Scientist: What catches my eye on this target is a methionine at the end of a helix crowded with glutamates, a greasy spot in acidic surroundings. The target is a DUF4242 domain-containing protein from Halodesulfurarchaeum, and the binder is an antibody Fv, numbered sequentially along each chain.

Target: MVLATQHVPGELLMARIITMRYSETGRLPDATQEQLEELQANVVETVSNYDDVEFKGTFANDEGMGICEWEAPDVATVEQIYEESGAAEMAPSDEIIEVQQVLPLE

Starting design: VH: EVKLEESGGGLVQAGGSMKLSCVASGFKFSNYFMNWVRQSPEKGLEWVAEIESKFFNYATHYAESVKGRFSISRDDSRSTVYLQMNNLRAEDTGIYYCTRDHRQGGIRLDYWGQGTSVTVSS VL: DIVLTQSPASLAVSPGQRATISCRPSESVTDGRLSYLNWFQQKPGQPPKLLIYAASRLYSGVPARFTGSGSGTDFSLNIHPMEEDDIAMYFCQQSKGNTYTFGGGTKLEIK

Co-folded model of the target and the binder:
Amino acid sequence: MVLATQHVPGELLMARIITMRYSETGRLPDATQEQLEELQANVVETVSNYDDVEFKGTFANDEGMGICEWEAPDVATVEQIYEESGAAEMAPSDEIIEVQQVLPLE
Amino acid sequence: EVKLEESGGGLVQAGGSMKLSCVASGFKFSNYFMNWVRQSPEKGLEWVAEIESKFFNYATHYAESVKGRFSISRDDSRSTVYLQMNNLRAEDTGIYYCTRDHRQGGIRLDYWGQGTSVTVSS
Amino acid sequence: DIVLTQSPASLAVSPGQRATISCRPSESVTDGRLSYLNWFQQKPGQPPKLLIYAASRLYSGVPARFTGSGSGTDFSLNIHPMEEDDIAMYFCQQSKGNTYTFGGGTKLEIK
Repeated sequence: MVLATQHVPGELLMARIITMRYSETGRLPDATQEQLEELQANVVETVSNYDDVEFKGTFANDEGMGICEWEAPDVATVEQIYEESGAAEMAPSDEIIEVQQVLPLE
Repeated sequence: EVKLEESGGGLVQAGGSMKLSCVASGFKFSNYFMNWVRQSPEKGLEWVAEIESKFFNYATHYAESVKGRFSISRDDSRSTVYLQMNNLRAEDTGIYYCTRDHRQGGIRLDYWGQGTSVTVSS
Repeated sequence: DIVLTQSPASLAVSPGQRATISCRPSESVTDGRLSYLNWFQQKPGQPPKLLIYAASRLYSGVPARFTGSGSGTDFSLNIHPMEEDDIAMYFCQQSKGNTYTFGGGTKLEIK
């Protein structure tokens, strides 16, 4: 159960956004170190143009299944970053969803 | 605005050769896989070839019906994809479309050109 | 190659009513929650236009009266309410693996 908190005027409105990677196309590809460096560089450069986005990381198992974690205003912002950085094609994912912390409580 | 404009089609004798071009604009071409799909009344829509982006070292894939006869290539500096067609057969007659492969979220082939007509006479 | 069987080959529907088109792949095109099954509309003299991707996701700019459903080897496209602007050929397409194949198409007409 998630309770809405009171909005404080003037704060940046950020949400936790998760990209999901489970299908053959959406799993992190078998990438060389050079490819991972290029992908990361593109994402970092793109994110630097946004005041309200933080890339928290990509976490995947040996088969490339996993997630990317973001703080951003909404799903659409993360979709735009994927497009602008080229990540939409270099490391396409399956879904991008907004999530809320359920546990731990607080 | 995303645009794809094919050219190079026409009438050709069986056994002949032809090279199609597709000029793209409105998106960062070098990031996208590009495809050729053809259409005829007899066979409907038929995928022909794919070329992957620079990131994937421009890997190519072909339908079995054209393998060894057709060659797909691209020039990212000109935002152009090509299809070299050799040893043409009557069965290759159709409208050839260039299409962009947007892969995120399971999207595929999201923009198509108007097509260029290829007629192979026997 | 995965063969896509569309039915019916031709369908006539009155304006305001529901049109339903079936696509049955010869093997599953689903991987986890993602189905590699797309729907295209093609009007005379025009290229195909993407309507639905991943079986049920509406492509940007496509009217909400188009809905897709299904998984595995059984998919459908539903158009409700039917409008005259929807007269076209409709194709399903699969993109699982390295090869892409298309259904034979369904011609949708006004009854």

Colleague: That methionine is Met90, and the glutamates include Glu83, Glu84 and Glu89. One caution: the structures and binding outcomes here are all computed by a model, not measured. In the starting model, VH covers the helix and the loop after it, while VL covers the loop around Ser23 and the strand at Glu95.

Scientist: The first step is VH H102W + VL L34K, in CDR-H3 and CDR-L1. Relative to the parent, is it expected to raise or lower binding?

Colleague: Lower it, by a large margin, in the prediction. In the parent, VH His102 hydrogen-bonds to the target's Glu83, and VL Leu34 lies against Tyr22 and Ser23. Neither new side chain is placed reliably, so the contacts don't explain the drop. The parent stays.

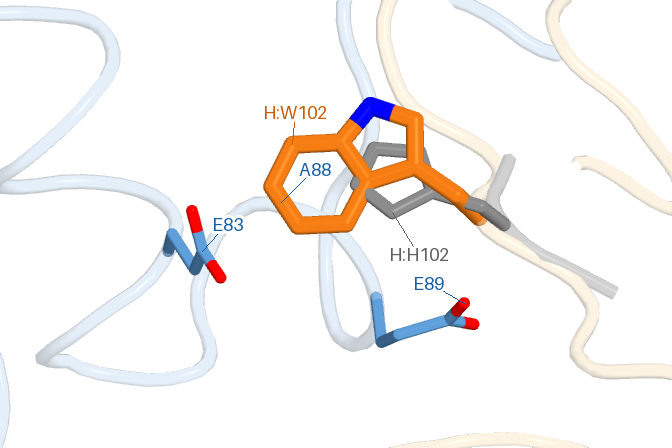
Close-up of VH H102W, with the old side chain in gray, the new one in orange and the target's Glu83, Ala88 and Glu89 in blue. Only one of the repeated predictions is pictured each time, with dashes for its possible hydrogen bonds; the discussion ignores those that don't recur across predictions.

Scientist: Next, VH D101L + VL L34I. Is this variant predicted to bind less well than the parent?

Colleague: No, it is predicted to bind better, and it becomes the new parent. VH residue 101, in CDR-H3, only grazes Glu89 before and after. VL Ile34 keeps Tyr22 but lets go of Ser23. Elsewhere, VH Gln104 gains a backbone-to-backbone hydrogen bond with Ala88 and VH Ile107 reaches Thr25, while VL Arg57 loses its salt bridge with Glu95 and VL Tyr36 its bond to the Glu24 backbone. My inference is that the gains on the VH side outweigh those losses, but neither swap can be credited alone.

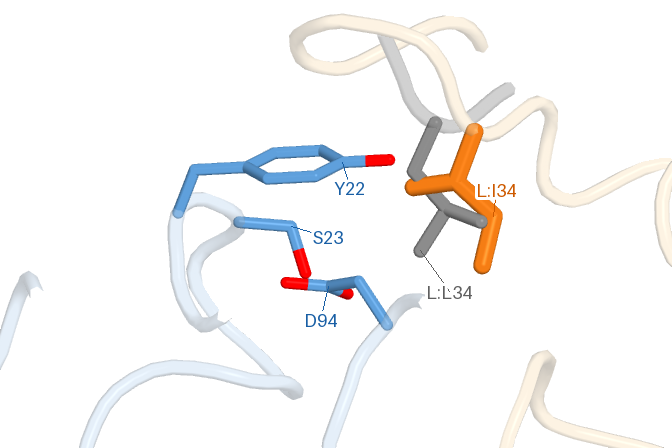
Close-up of VL L34I with the target's Tyr22, Ser23 and Asp94.

Scientist: Then VH Y32R + F55K, in CDR-H1 and CDR-H2. Is recognition predicted to improve?

Colleague: No, it worsens greatly in the prediction. Arg32 trades Tyr32's contact with Glu89 for a salt bridge to Glu83. Phe55 had touched Gln35, Glu38 and Met90, with a backbone hydrogen bond to Gln35; Lys55 keeps only Met90. Perhaps one new charge pair can't repay the lost aromatic surface. The parent stays.

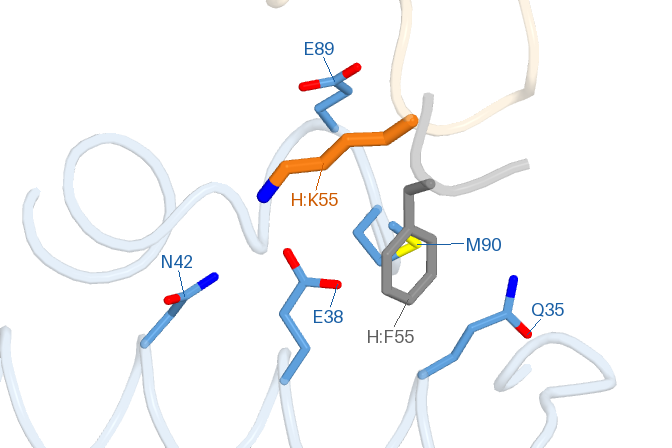
Close-up of VH F55K with the target's Gln35, Glu38, Asn42, Glu89 and Met90.

Scientist: If we introduce VH H102N + VL R33Y, should we expect the binder to improve?

Colleague: No, the prediction shows no meaningful change, so the parent stays. Asn102 loses the hydrogen bond to Glu83 and merely brushes Glu89. In CDR-L1, Arg33 touches Tyr22 and forms a salt bridge with Glu95; Tyr33 gives up that bridge but spreads over Tyr22, Ser23 and Met65. That wider contact may offset the lost charge pair.

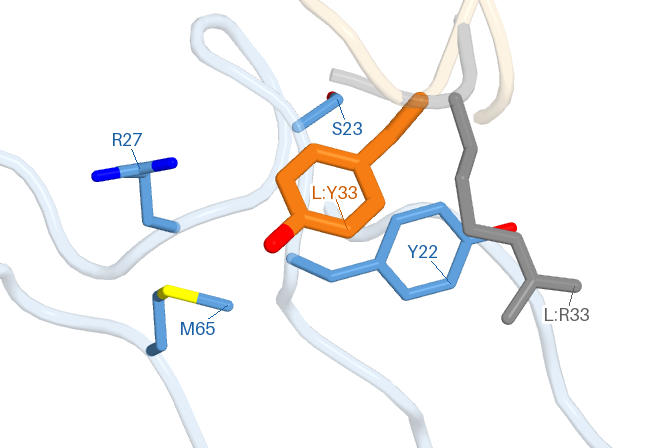
Close-up of VL R33Y, the old binder laid onto the new pose, with the target's Tyr22, Ser23, Arg27 and Met65.

Scientist: Now VH F55Y + Q104R. Would it be expected to raise or lower binding?

Colleague: Lower it, and by a lot, in the prediction. Parent Gln104, in CDR-H3, is busy: it touches Tyr82, Ala88 and Ser93, and its side chain hydrogen-bonds to Ser93. The model can't settle where Tyr55 or Arg104 goes, so I can't name a cause. The parent stays.

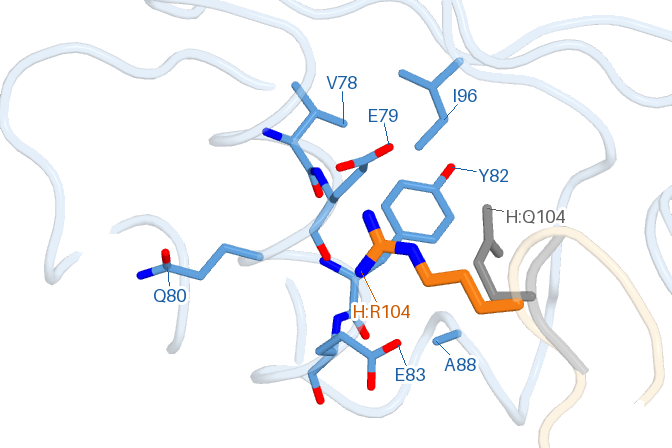
Close-up of VH Q104R, the variant laid onto the earlier design's pose, with the target's Val78, Glu79, Gln80, Tyr82, Glu83, Ala88 and Ile96.

Scientist: Over to VL alone, D31H + R33W, both in CDR-L1. Is it predicted to bind less well than the parent?

Colleague: Yes, less well in the prediction, and the parent stays. Asp31's side chain hydrogen-bonds to the backbone of Glu24; His31 still touches Ser23 and Glu24 but without that bond. Trp33 keeps Tyr22 and loses the salt bridge to Glu95. The likely reason is polar pairing lost without enough new contact in return.

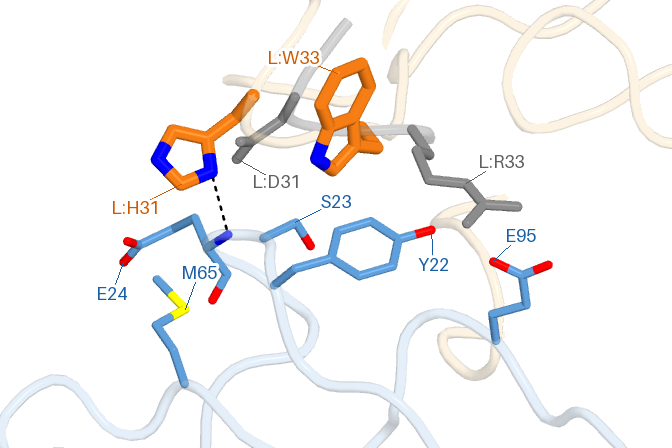
Close-up of VL D31H and R33W with the target's Tyr22, Ser23, Glu24, Met65 and Glu95.

Scientist: The same VL swap comes back with a new partner: VH F56R + VL R33W. Is recognition predicted to improve?

Colleague: No, the prediction is that it worsens, so the parent stays. Phe56, in CDR-H2, sits against Met90; Arg56 leaves it and just grazes Pro29. Trp33 again forgoes Glu95. A charged side chain is probably a poor stand-in beside a greasy methionine, though the two swaps can't be separated.

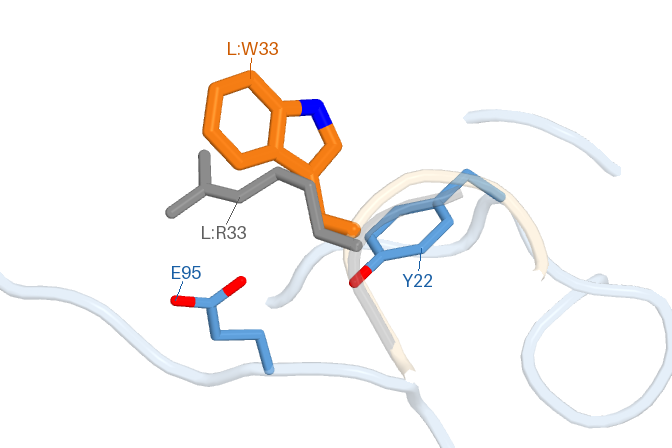
Close-up of VL R33W with the target's Tyr22 and Glu95.

Scientist: If we introduce VL I34P + Y36G, should we expect an improvement?

Colleague: No, a decline is predicted, and the parent stays. Ile34 rests on Tyr22, while Pro34 only skims Ser23 and Asp94. Tyr36 hydrogen-bonds to Ser23 and Thr25; Gly36, with no side chain, has no steady contact. VL Arg57 regains its salt bridge with Glu95, which evidently isn't enough. Which swap does the damage is open.

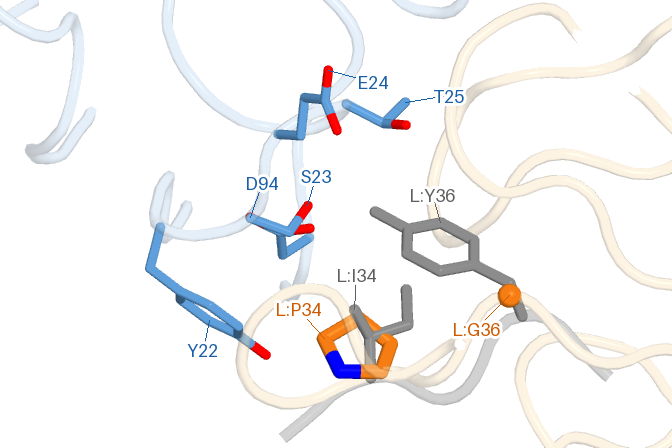
Close-up of VL I34P and Y36G with the target's Tyr22, Ser23, Glu24, Thr25 and Asp94.

Scientist: Next is VH Y32F + Q104L. Would that raise or lower binding?

Colleague: Lower it, according to the prediction. Phe32 still touches Glu89 and adds Glu83. Leu104 actually meets more residues, including Glu79 and Ile96, but loses the hydrogen bonds to Ser93 and Ala88. I infer that greasy contact doesn't replace that bonding. The parent stays.

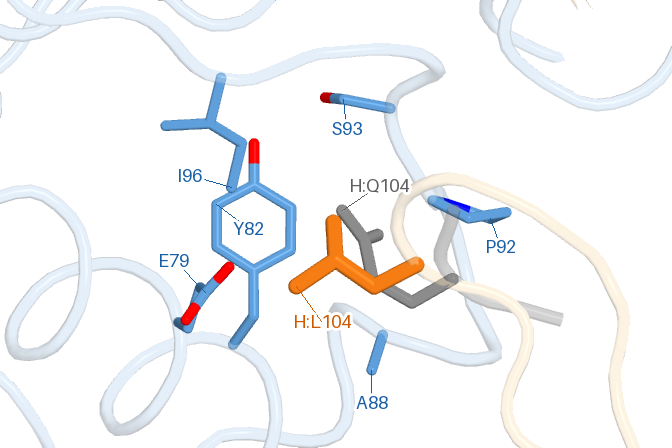
Close-up of VH Q104L with the target's Glu79, Tyr82, Ala88, Pro92, Ser93 and Ile96.

Scientist: And VH N31R + H102K? Is it predicted to bind less well than the parent?

Colleague: No, better in the prediction, and it becomes the new parent. Asn31, in CDR-H1, makes only passing contact; Arg31 hydrogen-bonds to the backbone of Glu84 and lies against Gly86. Lys102 replaces His102's single hydrogen bond with salt bridges to Glu83 and Glu89. Positive charge plausibly suits this acidic helix, though the pair shares the credit.

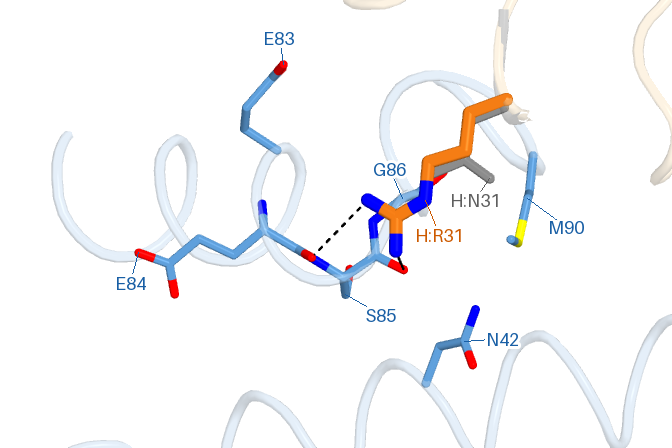
Close-up of VH N31R with the target's Asn42, Glu83, Glu84, Ser85, Gly86 and Met90.

Scientist: Gly36 returns in VH I107E + VL Y36G. Is recognition predicted to improve?

Colleague: Yes, it improves in the prediction, and this is the new parent. Ile107, in CDR-H3, touches Thr25; Glu107 keeps that contact and adds a hydrogen bond. Gly36 again gives up Tyr36's bonds to Ser23 and Thr25, while VL Ile34 picks up Asp94. Perhaps Glu107's polar bond to Thr25 covers part of what Tyr36 did.

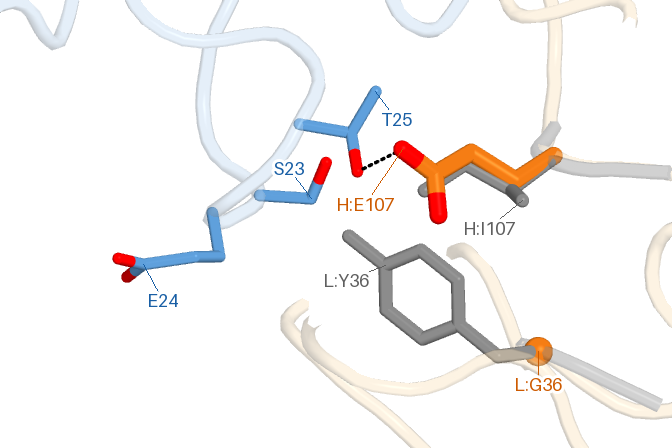
Close-up of VH I107E and VL Y36G with the target's Ser23, Glu24 and Thr25.

Scientist: If we introduce VH Q104D + VL Y100F, should we expect the binder to improve?

Colleague: No, the prediction is no meaningful change, so the parent stays. Asp104 gives up Tyr82 and the backbone bond with Ala88, but keeps its side-chain hydrogen bonds to Ser93 and meets Pro92. Those kept bonds may be why it holds level. VL residue 100, in CDR-L3, has no steady target contact either way.

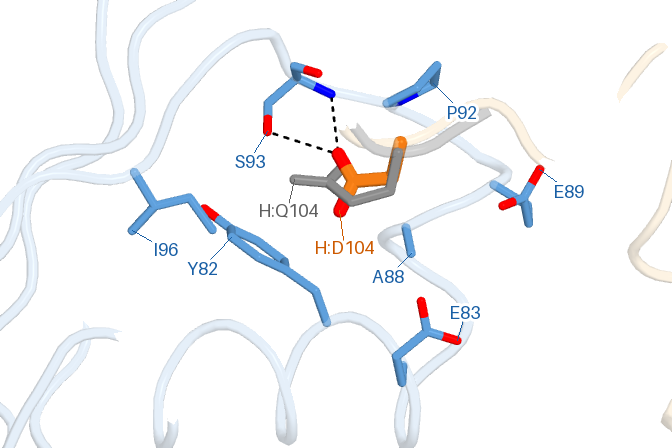
Close-up of VH Q104D with the target's Tyr82, Glu83, Ala88, Glu89, Pro92, Ser93 and Ile96.

Scientist: Now VH F55L + L101N. Raise or lower?

Colleague: Lower, by a large margin, in the prediction. Leu55 still touches Gln35 and Met90, but loses Glu38 and the backbone hydrogen bond to Gln35. VH Phe56 also comes off Met90. Leu is greasy too, so the smaller, non-aromatic side chain may simply cover less. Asn101 has no steady contact, and its share is unknown. The parent stays.

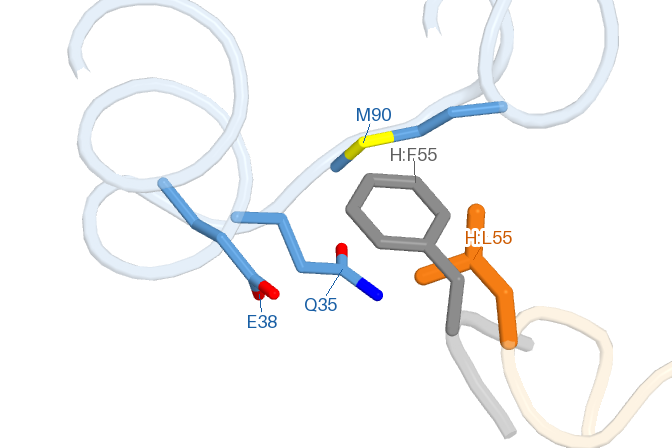
Close-up of VH F55L with the target's Gln35, Glu38 and Met90.

Scientist: VH R31S + F55Q, then. Is it predicted to bind less well than the parent?

Colleague: Yes, far less well in the prediction, so the parent stays. Ser31 shifts to Glu89 and loses Arg31's bond to the Glu84 backbone. Gln55 hydrogen-bonds to Gln35 through its side chain and touches Met90 and Glu89, but no longer covers Glu38. A polar side chain probably makes poorer use of the greasy patch; the lost arginine may matter as well.

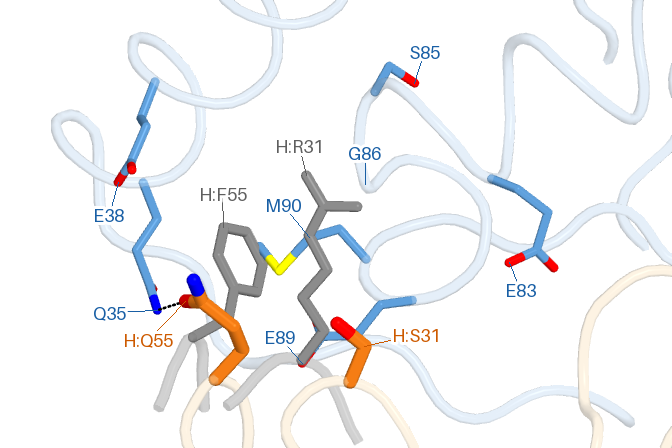
Close-up of VH R31S and F55Q with the target's Gln35, Glu38, Glu83, Ser85, Gly86, Glu89 and Met90.

Scientist: Gln55 appears again in VH F55Q + VL D31G. Is recognition predicted to improve?

Colleague: No, it worsens greatly in the prediction, and the parent stays. Gln55 keeps the backbone bond to Gln35 and the Met90 contact, but loses its packing against Gln35 and Glu38. Gly31 can't make Asp31's side-chain bond to Glu24. VH Glu50 and Glu52 gain salt bridges with the target's Arg27, yet these don't appear to compensate for the lost contacts.

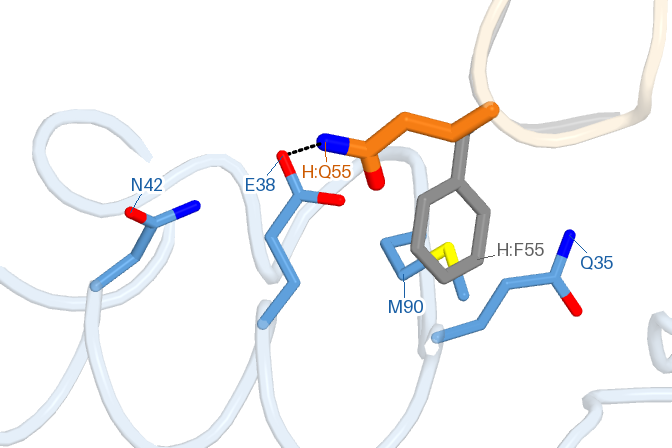
Close-up of VH F55Q with the target's Gln35, Glu38, Asn42 and Met90.

Scientist: That completes the list. Which design is left standing?

Colleague: The parent set by VH I107E + VL Y36G, which also carries VH N31R, D101L and H102K and VL L34I. It is predicted to bind far better than the start.

Final design: VH: EVKLEESGGGLVQAGGSMKLSCVASGFKFSRYFMNWVRQSPEKGLEWVAEIESKFFNYATHYAESVKGRFSISRDDSRSTVYLQMNNLRAEDTGIYYCTRLKRQGGERLDYWGQGTSVTVSS VL: DIVLTQSPASLAVSPGQRATISCRPSESVTDGRISGLNWFQQKPGQPPKLLIYAASRLYSGVPARFTGSGSGTDFSLNIHPMEEDDIAMYFCQQSKGNTYTFGGGTKLEIK

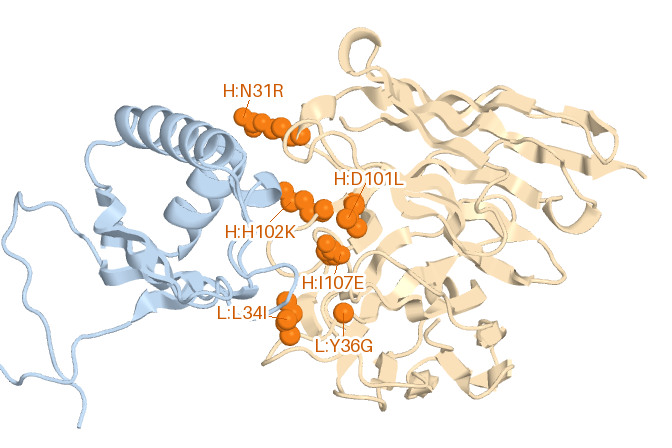
The whole final complex, target in pale blue and binder in pale orange, with the side chains that differ from the start as orange spheres.

Scientist: So what does this target want from a binder?

Colleague: The predictions favor an aromatic anchor on the Met90 patch, above all Phe at VH 55. Lys, Tyr, Leu and Gln there all go with large predicted losses, though always alongside another swap. Phe56 beside it looks worth keeping, on thinner evidence.

Around the acidic helix, they favor positive charge: Arg at VH 31 and Lys at VH 102, tested as a pair. Charge alone is no guarantee, since Arg at VH 32 came with a large loss beside F55K. At VH 104, they favor a side chain that hydrogen-bonds to Ser93: Gln, or Asp about equally. Leu and Arg there accompany losses.

Scientist: And on the VL side?

Colleague: Arg33 pairs with Glu95. Tyr looks tolerable, while Trp appears in two weaker variants. Asp31 seems worth keeping for its bond to Glu24, and Ile suits position 34 better than Pro or Lys seem to, with partner swaps clouding each case. Tyr36 looks dispensable when VH Glu107 bonds to Thr25, but Gly36 alongside Pro34 does poorly. The things to avoid, then, are replacing Phe55, trading the Ser93 bonds for grease, and giving up charge pairs without new contact in return.